# Shaping a helical minibinder against a pyrophosphokinase

A tryptophan, flanked by arginines on a surface loop, is the landmark of this site. It belongs to the target, 2-amino-4-hydroxy-6-hydroxymethyldihydropteridine diphosphokinase, a folate biosynthesis enzyme from a bacterium of the Terrabacteria group. All structures here are predicted, and each effect comes from comparing modelled interfaces, with nothing measured.

Target sequence: MNTSAIALGSNLGDRSSILTAAVESLAQTPGIILEVTSSWYQTKAVGPPQPDYLNGAAILQVEMTPQALLATLLAIESKFGRIRTQRWGARSLDLDLLLYDDLILDTPELQIPHPRMCDRAFVLVPLAEIAPNLIEPISQREIKELVKQVDSSDVHLWMGN

Starting binder, 86 residues: SRRRRRRRILRKFRRLVDEFEELLENDLDLNDPEDRETYLEWKEYAIGEFRKAIRESSDGILRRRLRIKFRRFKINLRRIVRRKLQ

This is the structural model for those sequences.
Amino acid sequence: MNTSAIALGSNLGDRSSILTAAVESLAQTPGIILEVTSSWYQTKAVGPPQPDYLNGAAILQVEMTPQALLATLLAIESKFGRIRTQRWGARSLDLDLLLYDDLILDTPELQIPHPRMCDRAFVLVPLAEIAPNLIEPISQREIKELVKQVDSSDVHLWMGN
Amino acid sequence: SRRRRRRRILRKFRRLVDEFEELLENDLDLNDPEDRETYLEWKEYAIGEFRKAIRESSDGILRRRLRIKFRRFKINLRRIVRRKLQ
């Protein structure tokens, strides 16, 4: 079993139902054990005016390679379609592979750690909720320390409505 | 304070640029007409935000820093687009 961290996001459609369905798909995937899922956080989208995101994080125990895990995440994303009713980049579901044990991997198809995770409050805040002591292998810093270094003023616990 | 507000604004633009560049690099196919429209909407939005912030700022240090970021943004955007269209 290998430990992986992922980020989840949705800003199009019934966001919480989409995220819940994605978590269920992960938990039903052979070779994946869903260890914990964060609360959902509402975040302002960056860029042209578009709906707010719901964002979260999850910790997985996996019996597959990082490449197989990426393929699984992409397959789950595709279940919610590429319904592009909006041209500013809104997504029904985004799943990002953040970490896979302490692996450092840099190929054209897959970068681990995710190259932007340490700059993204909408990743670090939910991840710090569920795995504050997890070590990011490039910086060798805990998530709870990394989250203090970003501006999280636009990331708010979502209260369910 | 003025210094704290300046830092917040500069971080906002860094994030705007970073998210646009990641979208462009990883998610857009500029040979697809719909993705090209998405690119153009993001480009016009980002340019508009830079110009508005520069025009409206009474903080000379902030204005100068924003002009530098804006120039770098335009140069880097052209570089990425050229590479993706080859």

The binder lays its first two helices against the target's loops. Those loops present a stretch from Val46 through Gly47 and Pro48 to Pro49, the segment around Arg87 and Trp88, and a basic patch at Arg116 and Arg120. Every substitution is in the binder, and each mutant is built from and compared with the incumbent, the best design so far.

## Two helices against the target's loops

What happens when D35S and W42F are made together in the second helix? The modelled interface deteriorates severely. In the starting binder, Asp35 forms a salt bridge with the target's Arg84, while Trp42 rests against Val46, Gly47, Pro48 and Trp88 and hydrogen-bonds to the Trp88 backbone.

Serine lacks the charge, and phenylalanine has a smaller ring with no hydrogen-bond donor. Either loss could matter, and the mutant cannot be placed reliably on the target, so the blame stays undivided.

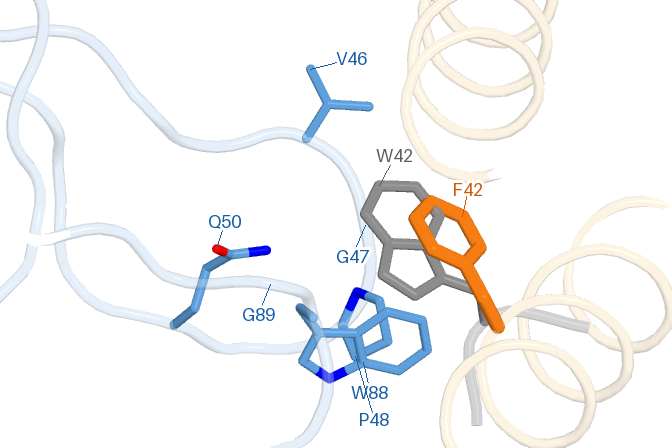
W42F beside the target's Val46, Gly47, Pro48 and Trp88, with the old side chain gray, the new one orange and target residues blue. Throughout, dashed lines are the polar contacts of just the one model drawn; only those that persist from model to model count as bonds in the text.

How does the binder fare with D18S in the first helix and E41D in the second? The pair is predicted to diminish binding. Asp18 forms a salt bridge with the target's Arg116, though it also sits near the like-charged Asp119; serine offers Arg116 a hydrogen bond instead. Glu41 leans on Arg87, whereas the shorter aspartate pairs with its charge and touches Trp88. A new salt bridge evidently does not guarantee a better design, and these contacts leave unclear which substitution costs more.

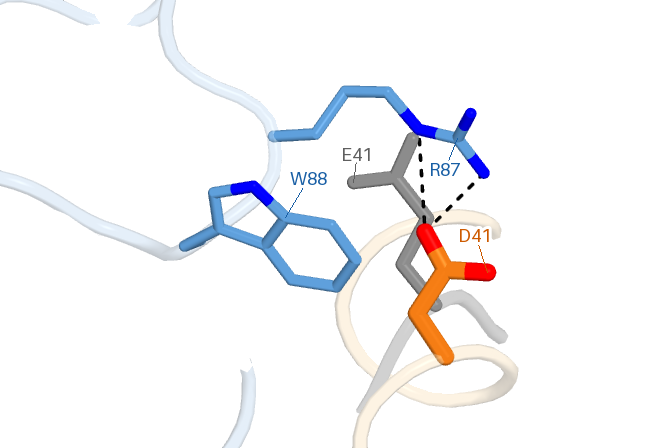
E41D next to the target's Arg87 and Trp88.

## The first helix beside Val46 and Arg120

What does E19Q do on its own? It is predicted to be highly damaging. The binder's Glu19 lies against the target's Val46 and forms a salt bridge with Arg120, and with glutamine no dependable arrangement of the complex emerges. Because the two side chains are nearly the same shape, the negative charge is probably what this position needs.

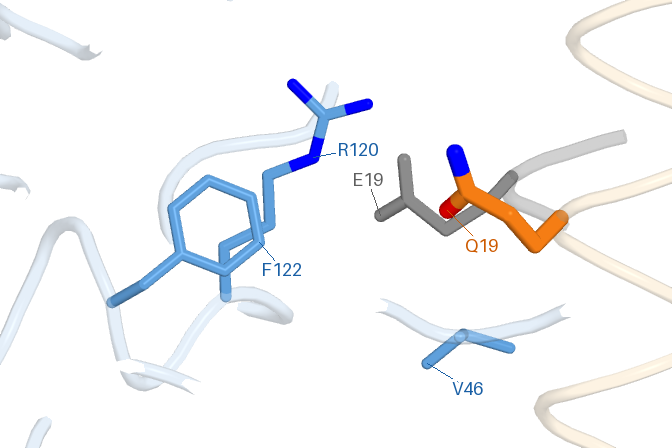
E19Q among the target's Val46, Arg120 and Phe122.

And what of E19L combined with E22Q? Here too, the modelled interface deteriorates sharply, and the binder's position becomes uncertain. Glu22 normally lies along the target's Arg116 and joins Glu19 in pairing with Arg120. Leucine might suit Val46, but the mutant strips both acids from that arginine. This fits a need for charge at position 19, without revealing how much Glu22 matters by itself.

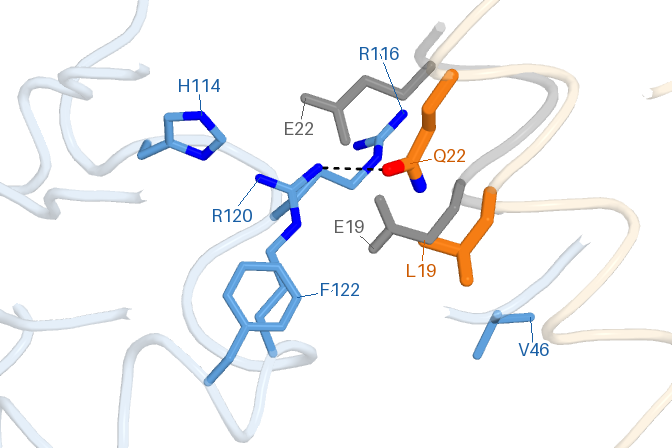
E19L and E22Q with the target's Val46, His114, Arg116, Arg120 and Phe122.

How does L16H compare, about a turn back along the helix? This substitution is predicted to be damaging. The binder's Leu16 touches the target's Val46, and so does histidine. With the contact preserved, the likely explanation is its quality: a polar ring makes a poorer partner for valine than an aliphatic side chain does.

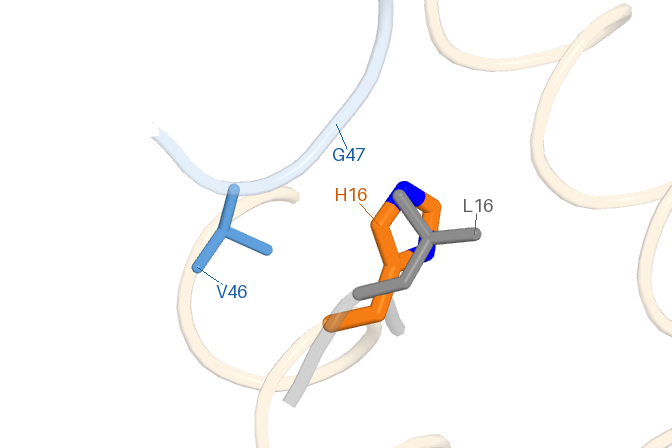
L16H beside the target's Val46 and Gly47.

## The second helix and its neighbour

What follows from Y45M in the second helix? It is predicted to diminish binding greatly. The binder's Tyr45 covers the target's Gly47, Pro48 and Pro49 and hydrogen-bonds to the Gly47 backbone. Aromatic rings stack well on prolines, and methionine supplies neither the ring nor the hydroxyl. That may be why the mutant has no trustworthy placement, although the two features are not tested separately.

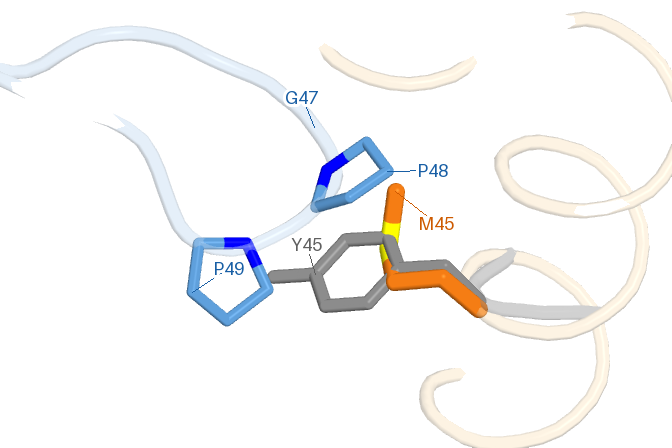
Y45M near the target's Gly47, Pro48 and Pro49, with the mutant laid onto the earlier design's pose.

What about E34D, near the start of the same helix? It is predicted to be tolerated, with no clear gain. Glutamate only grazes the target's Arg84, and aspartate does the same. Side-chain length seems to count for little in so marginal a contact, and the starting design remains the incumbent.

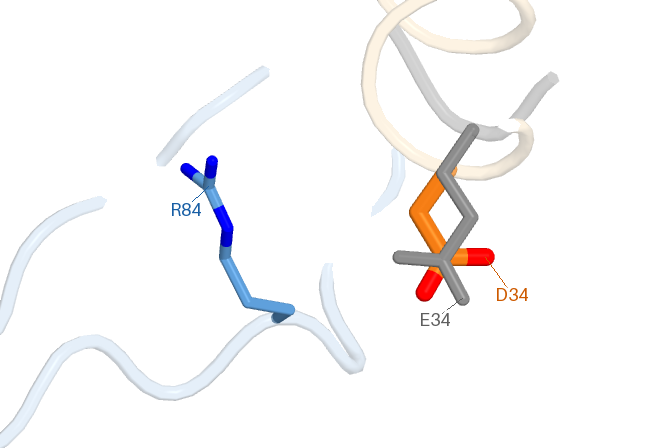
E34D near the target's Arg84.

Where do R15L and E41V, one in each helix, leave the design? The modelled interface improves, and this mutant becomes the incumbent. Leucine keeps the contact that Arg15 makes with the target's Val46. Valine leaves Glu41's place against Arg87 to nestle against Pro48 and Trp88, while the binder's Glu37 now lies along Arg87.

There are losses too: Asp18 gives up its salt bridge with Arg116, and Trp42 its contact with Val46. Both substitutions put nonpolar side chains against nonpolar surfaces, a plausible source of the gain, but neither can claim it alone.

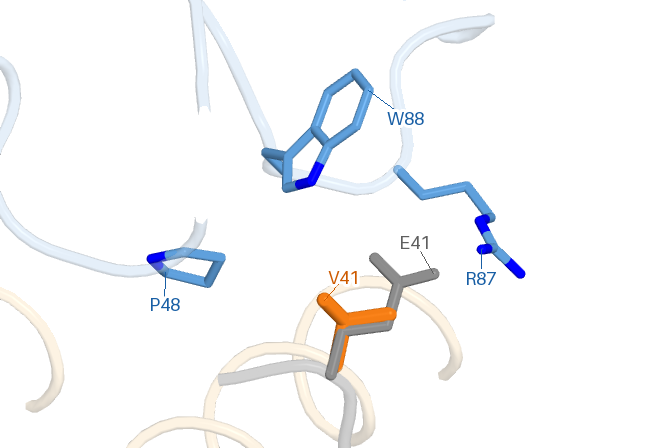
E41V among the target's Pro48, Arg87 and Trp88.

With those two in place, what is the effect of D18G in the first helix? It is predicted to boost binding, and it is carried forward as well. In the incumbent it replaces, Asp18 rests on the target's Arg116 without a salt bridge and still lies close to Asp119. Glycine hardly reaches Arg116, and the binder's Glu37 stops resting on Arg87.

Relief of repulsion from Asp119 may outweigh these losses and glycine's usual cost in a helix. The earlier serine also removed the charge, but it came with E41D and displaced an intact salt bridge, so the cases are not equivalent.

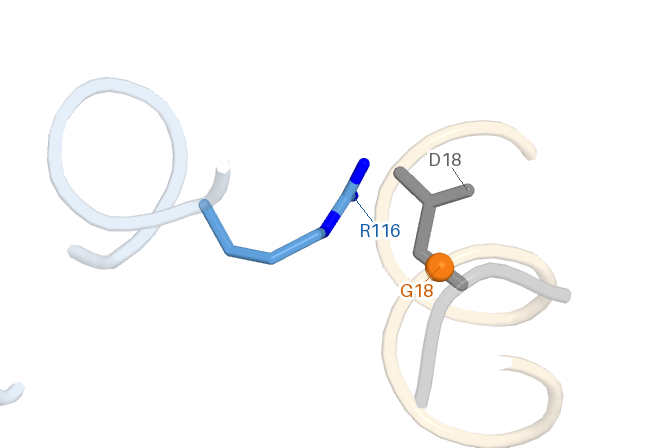
D18G beside the target's Arg116.

## Along the helices and connecting loops

What does R36V bring to the second helix? The modelled interface is essentially unchanged, so the incumbent keeps its place. Neither arginine nor valine makes a lasting contact with the target here, which probably explains why such different side chains perform alike.

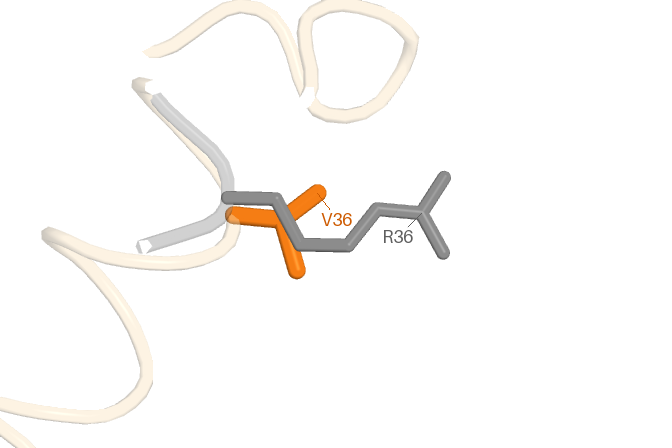
R36V, with no target residue close enough to be drawn.

How does the design respond to R5D, a charge reversal early in the first helix? The reversal is predicted to be tolerated, without being an advance. Neither side chain engages the target consistently. An extra acid apparently offers little to an arginine-rich site when it has no partner within reach.

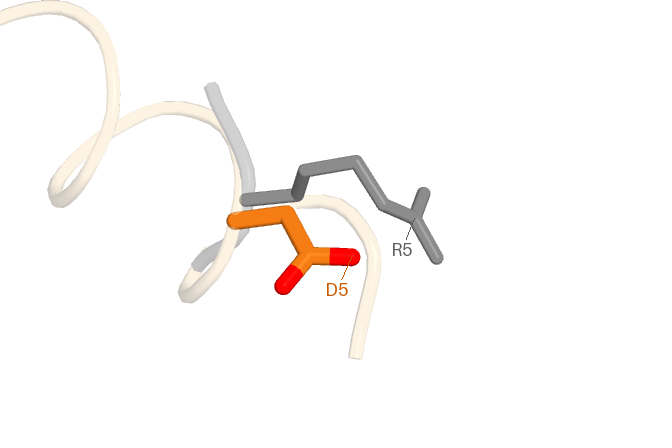
R5D, with no target residue near enough to show.

Does the answer differ for R4E with I9V, in the same stretch? Predicted binding stays about level. Both positions remain out of steady contact with the target. Elsewhere the binder's Glu37 returns to Arg87, with no evident benefit, and the mutant is not retained.

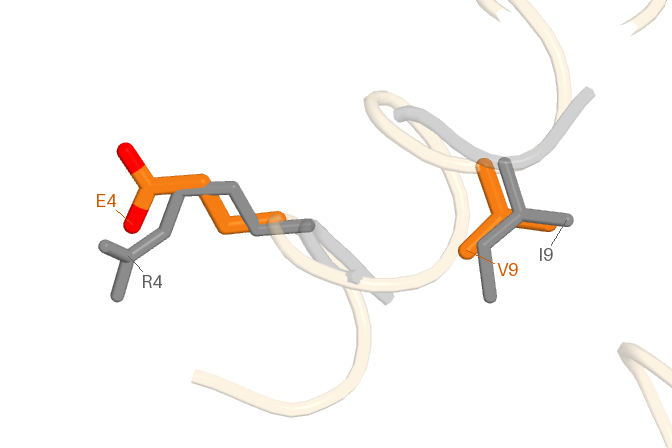
R4E and I9V, with no target residue within drawing distance.

What happens with N26R, toward the other end of that helix? It is predicted to be neutral. Asn26 has no regular partner, and the longer arginine merely brushes the target's Gln111, His114 and Pro115. Such glancing contacts appear to add little.

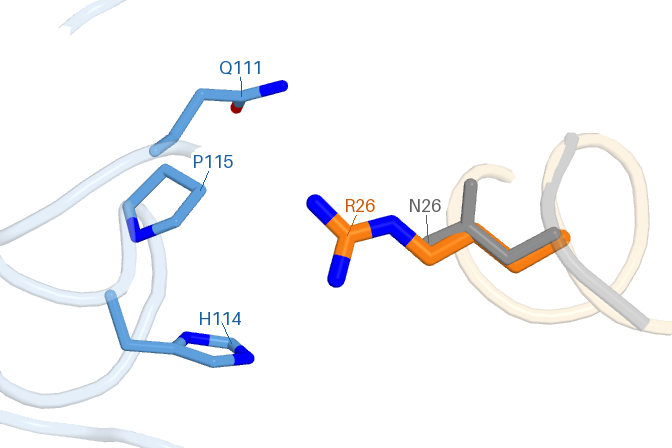
N26R near the target's Gln111, His114 and Pro115.

And if N26R comes with D32N, in the loop between the helices? The modelled interface again holds roughly steady. This time Arg26 forms a salt bridge with the target's Asp96. Asn32 skims Arg84, where Asp32 has no stable contact, and the binder's Glu34 settles against that arginine. The added contacts do not displace the incumbent, perhaps because exposed charges already interact well with water.

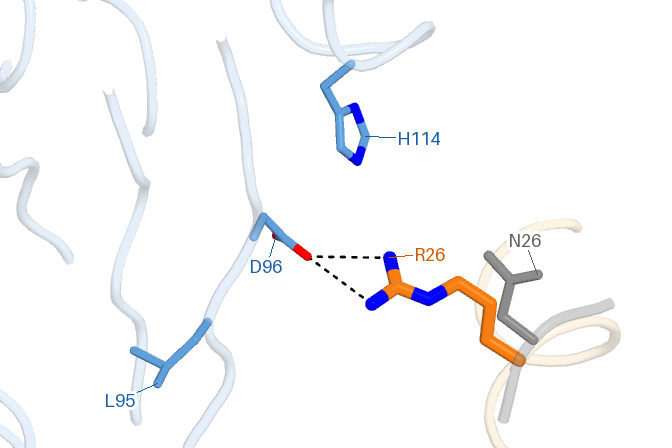
N26R with the target's Leu95, Asp96 and His114.

How do R11N in the first helix and W42I in the second turn out? Together they are predicted to be severely damaging. Arg11 only skirts the target's Gln149, and asparagine has no steady partner. Isoleucine loses Trp42's hold on Gly47, Pro48 and Trp88, including the backbone hydrogen bond. The binder's Val41 also slips off Pro48, and Tyr45 off Pro49.

Losing the tryptophan is the likelier cause, since both mutants lacking it fare very poorly, although each carries a second substitution.

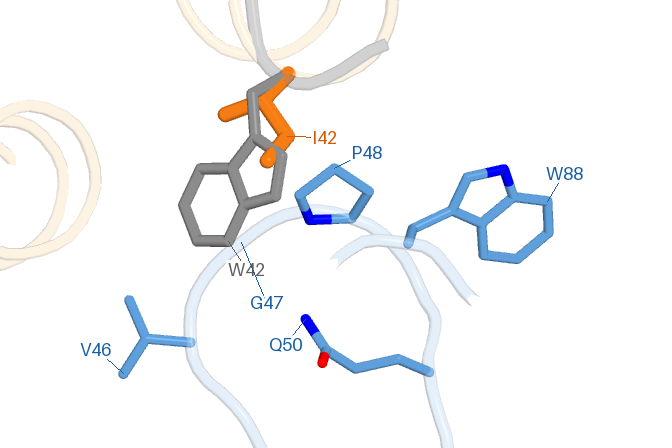
W42I among the target's Val46, Gly47, Pro48, Gln50 and Trp88.

What comes of pairing N26R with S57T, in a later loop of the binder? The combination is predicted to be tolerated, and the incumbent stands. Arg26 again pairs with the target's Asp96, and Glu37 regains Arg87, while neither serine nor threonine holds on to the target. With or without that salt bridge, no mutant carrying Arg26 shows a clear advantage.

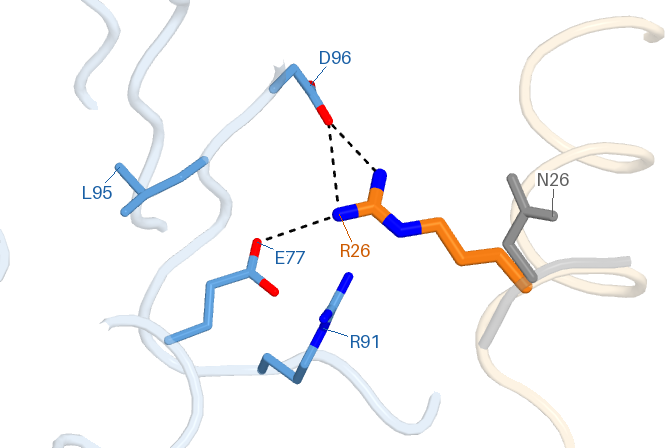
N26R with the target's Glu77, Arg91, Leu95 and Asp96.

## The interface as a whole

The best design carries R15L, D18G and E41V. It is predicted to be strongly advantageous relative to the start, and its interface is modelled with confidence.

Final binder: SRRRRRRRILRKFRLLVGEFEELLENDLDLNDPEDRETYLVWKEYAIGEFRKAIRESSDGILRRRLRIKFRRFKINLRRIVRRKLQ

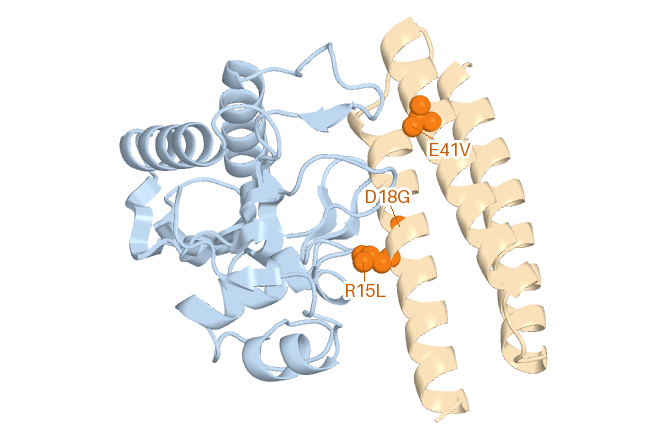
The final complex, with the target pale blue, the binder pale orange and side chains that differ from the start as orange spheres.

The predictions favor a binder that covers the target's nonpolar loop surfaces with two aromatic side chains, each also hydrogen-bonding to backbone: Trp42 against Gly47, Pro48 and Trp88, and Tyr45 over Gly47 to Pro49. Around them they favor aliphatic residues, with Leu16 kept and Leu15 beside Val46, and Val41, now against Pro48 and Arg87. The support for positions 15 and 41 comes only as a pair.

Acids are favored where they meet the target's arginines, most clearly Glu19 at Arg120. The binder's Glu22 shares that partner and Asp27 pairs with Arg91, though neither is tested alone. Near the target's Asp119, the final binder has glycine at position 18 and a salt bridge from Arg14.

The predictions argue against neutralizing Glu19, replacing either aromatic, putting histidine at position 16 or leaving an unpaired acid near Asp119. They offer little reward for the changes tried at the rim or away from the target.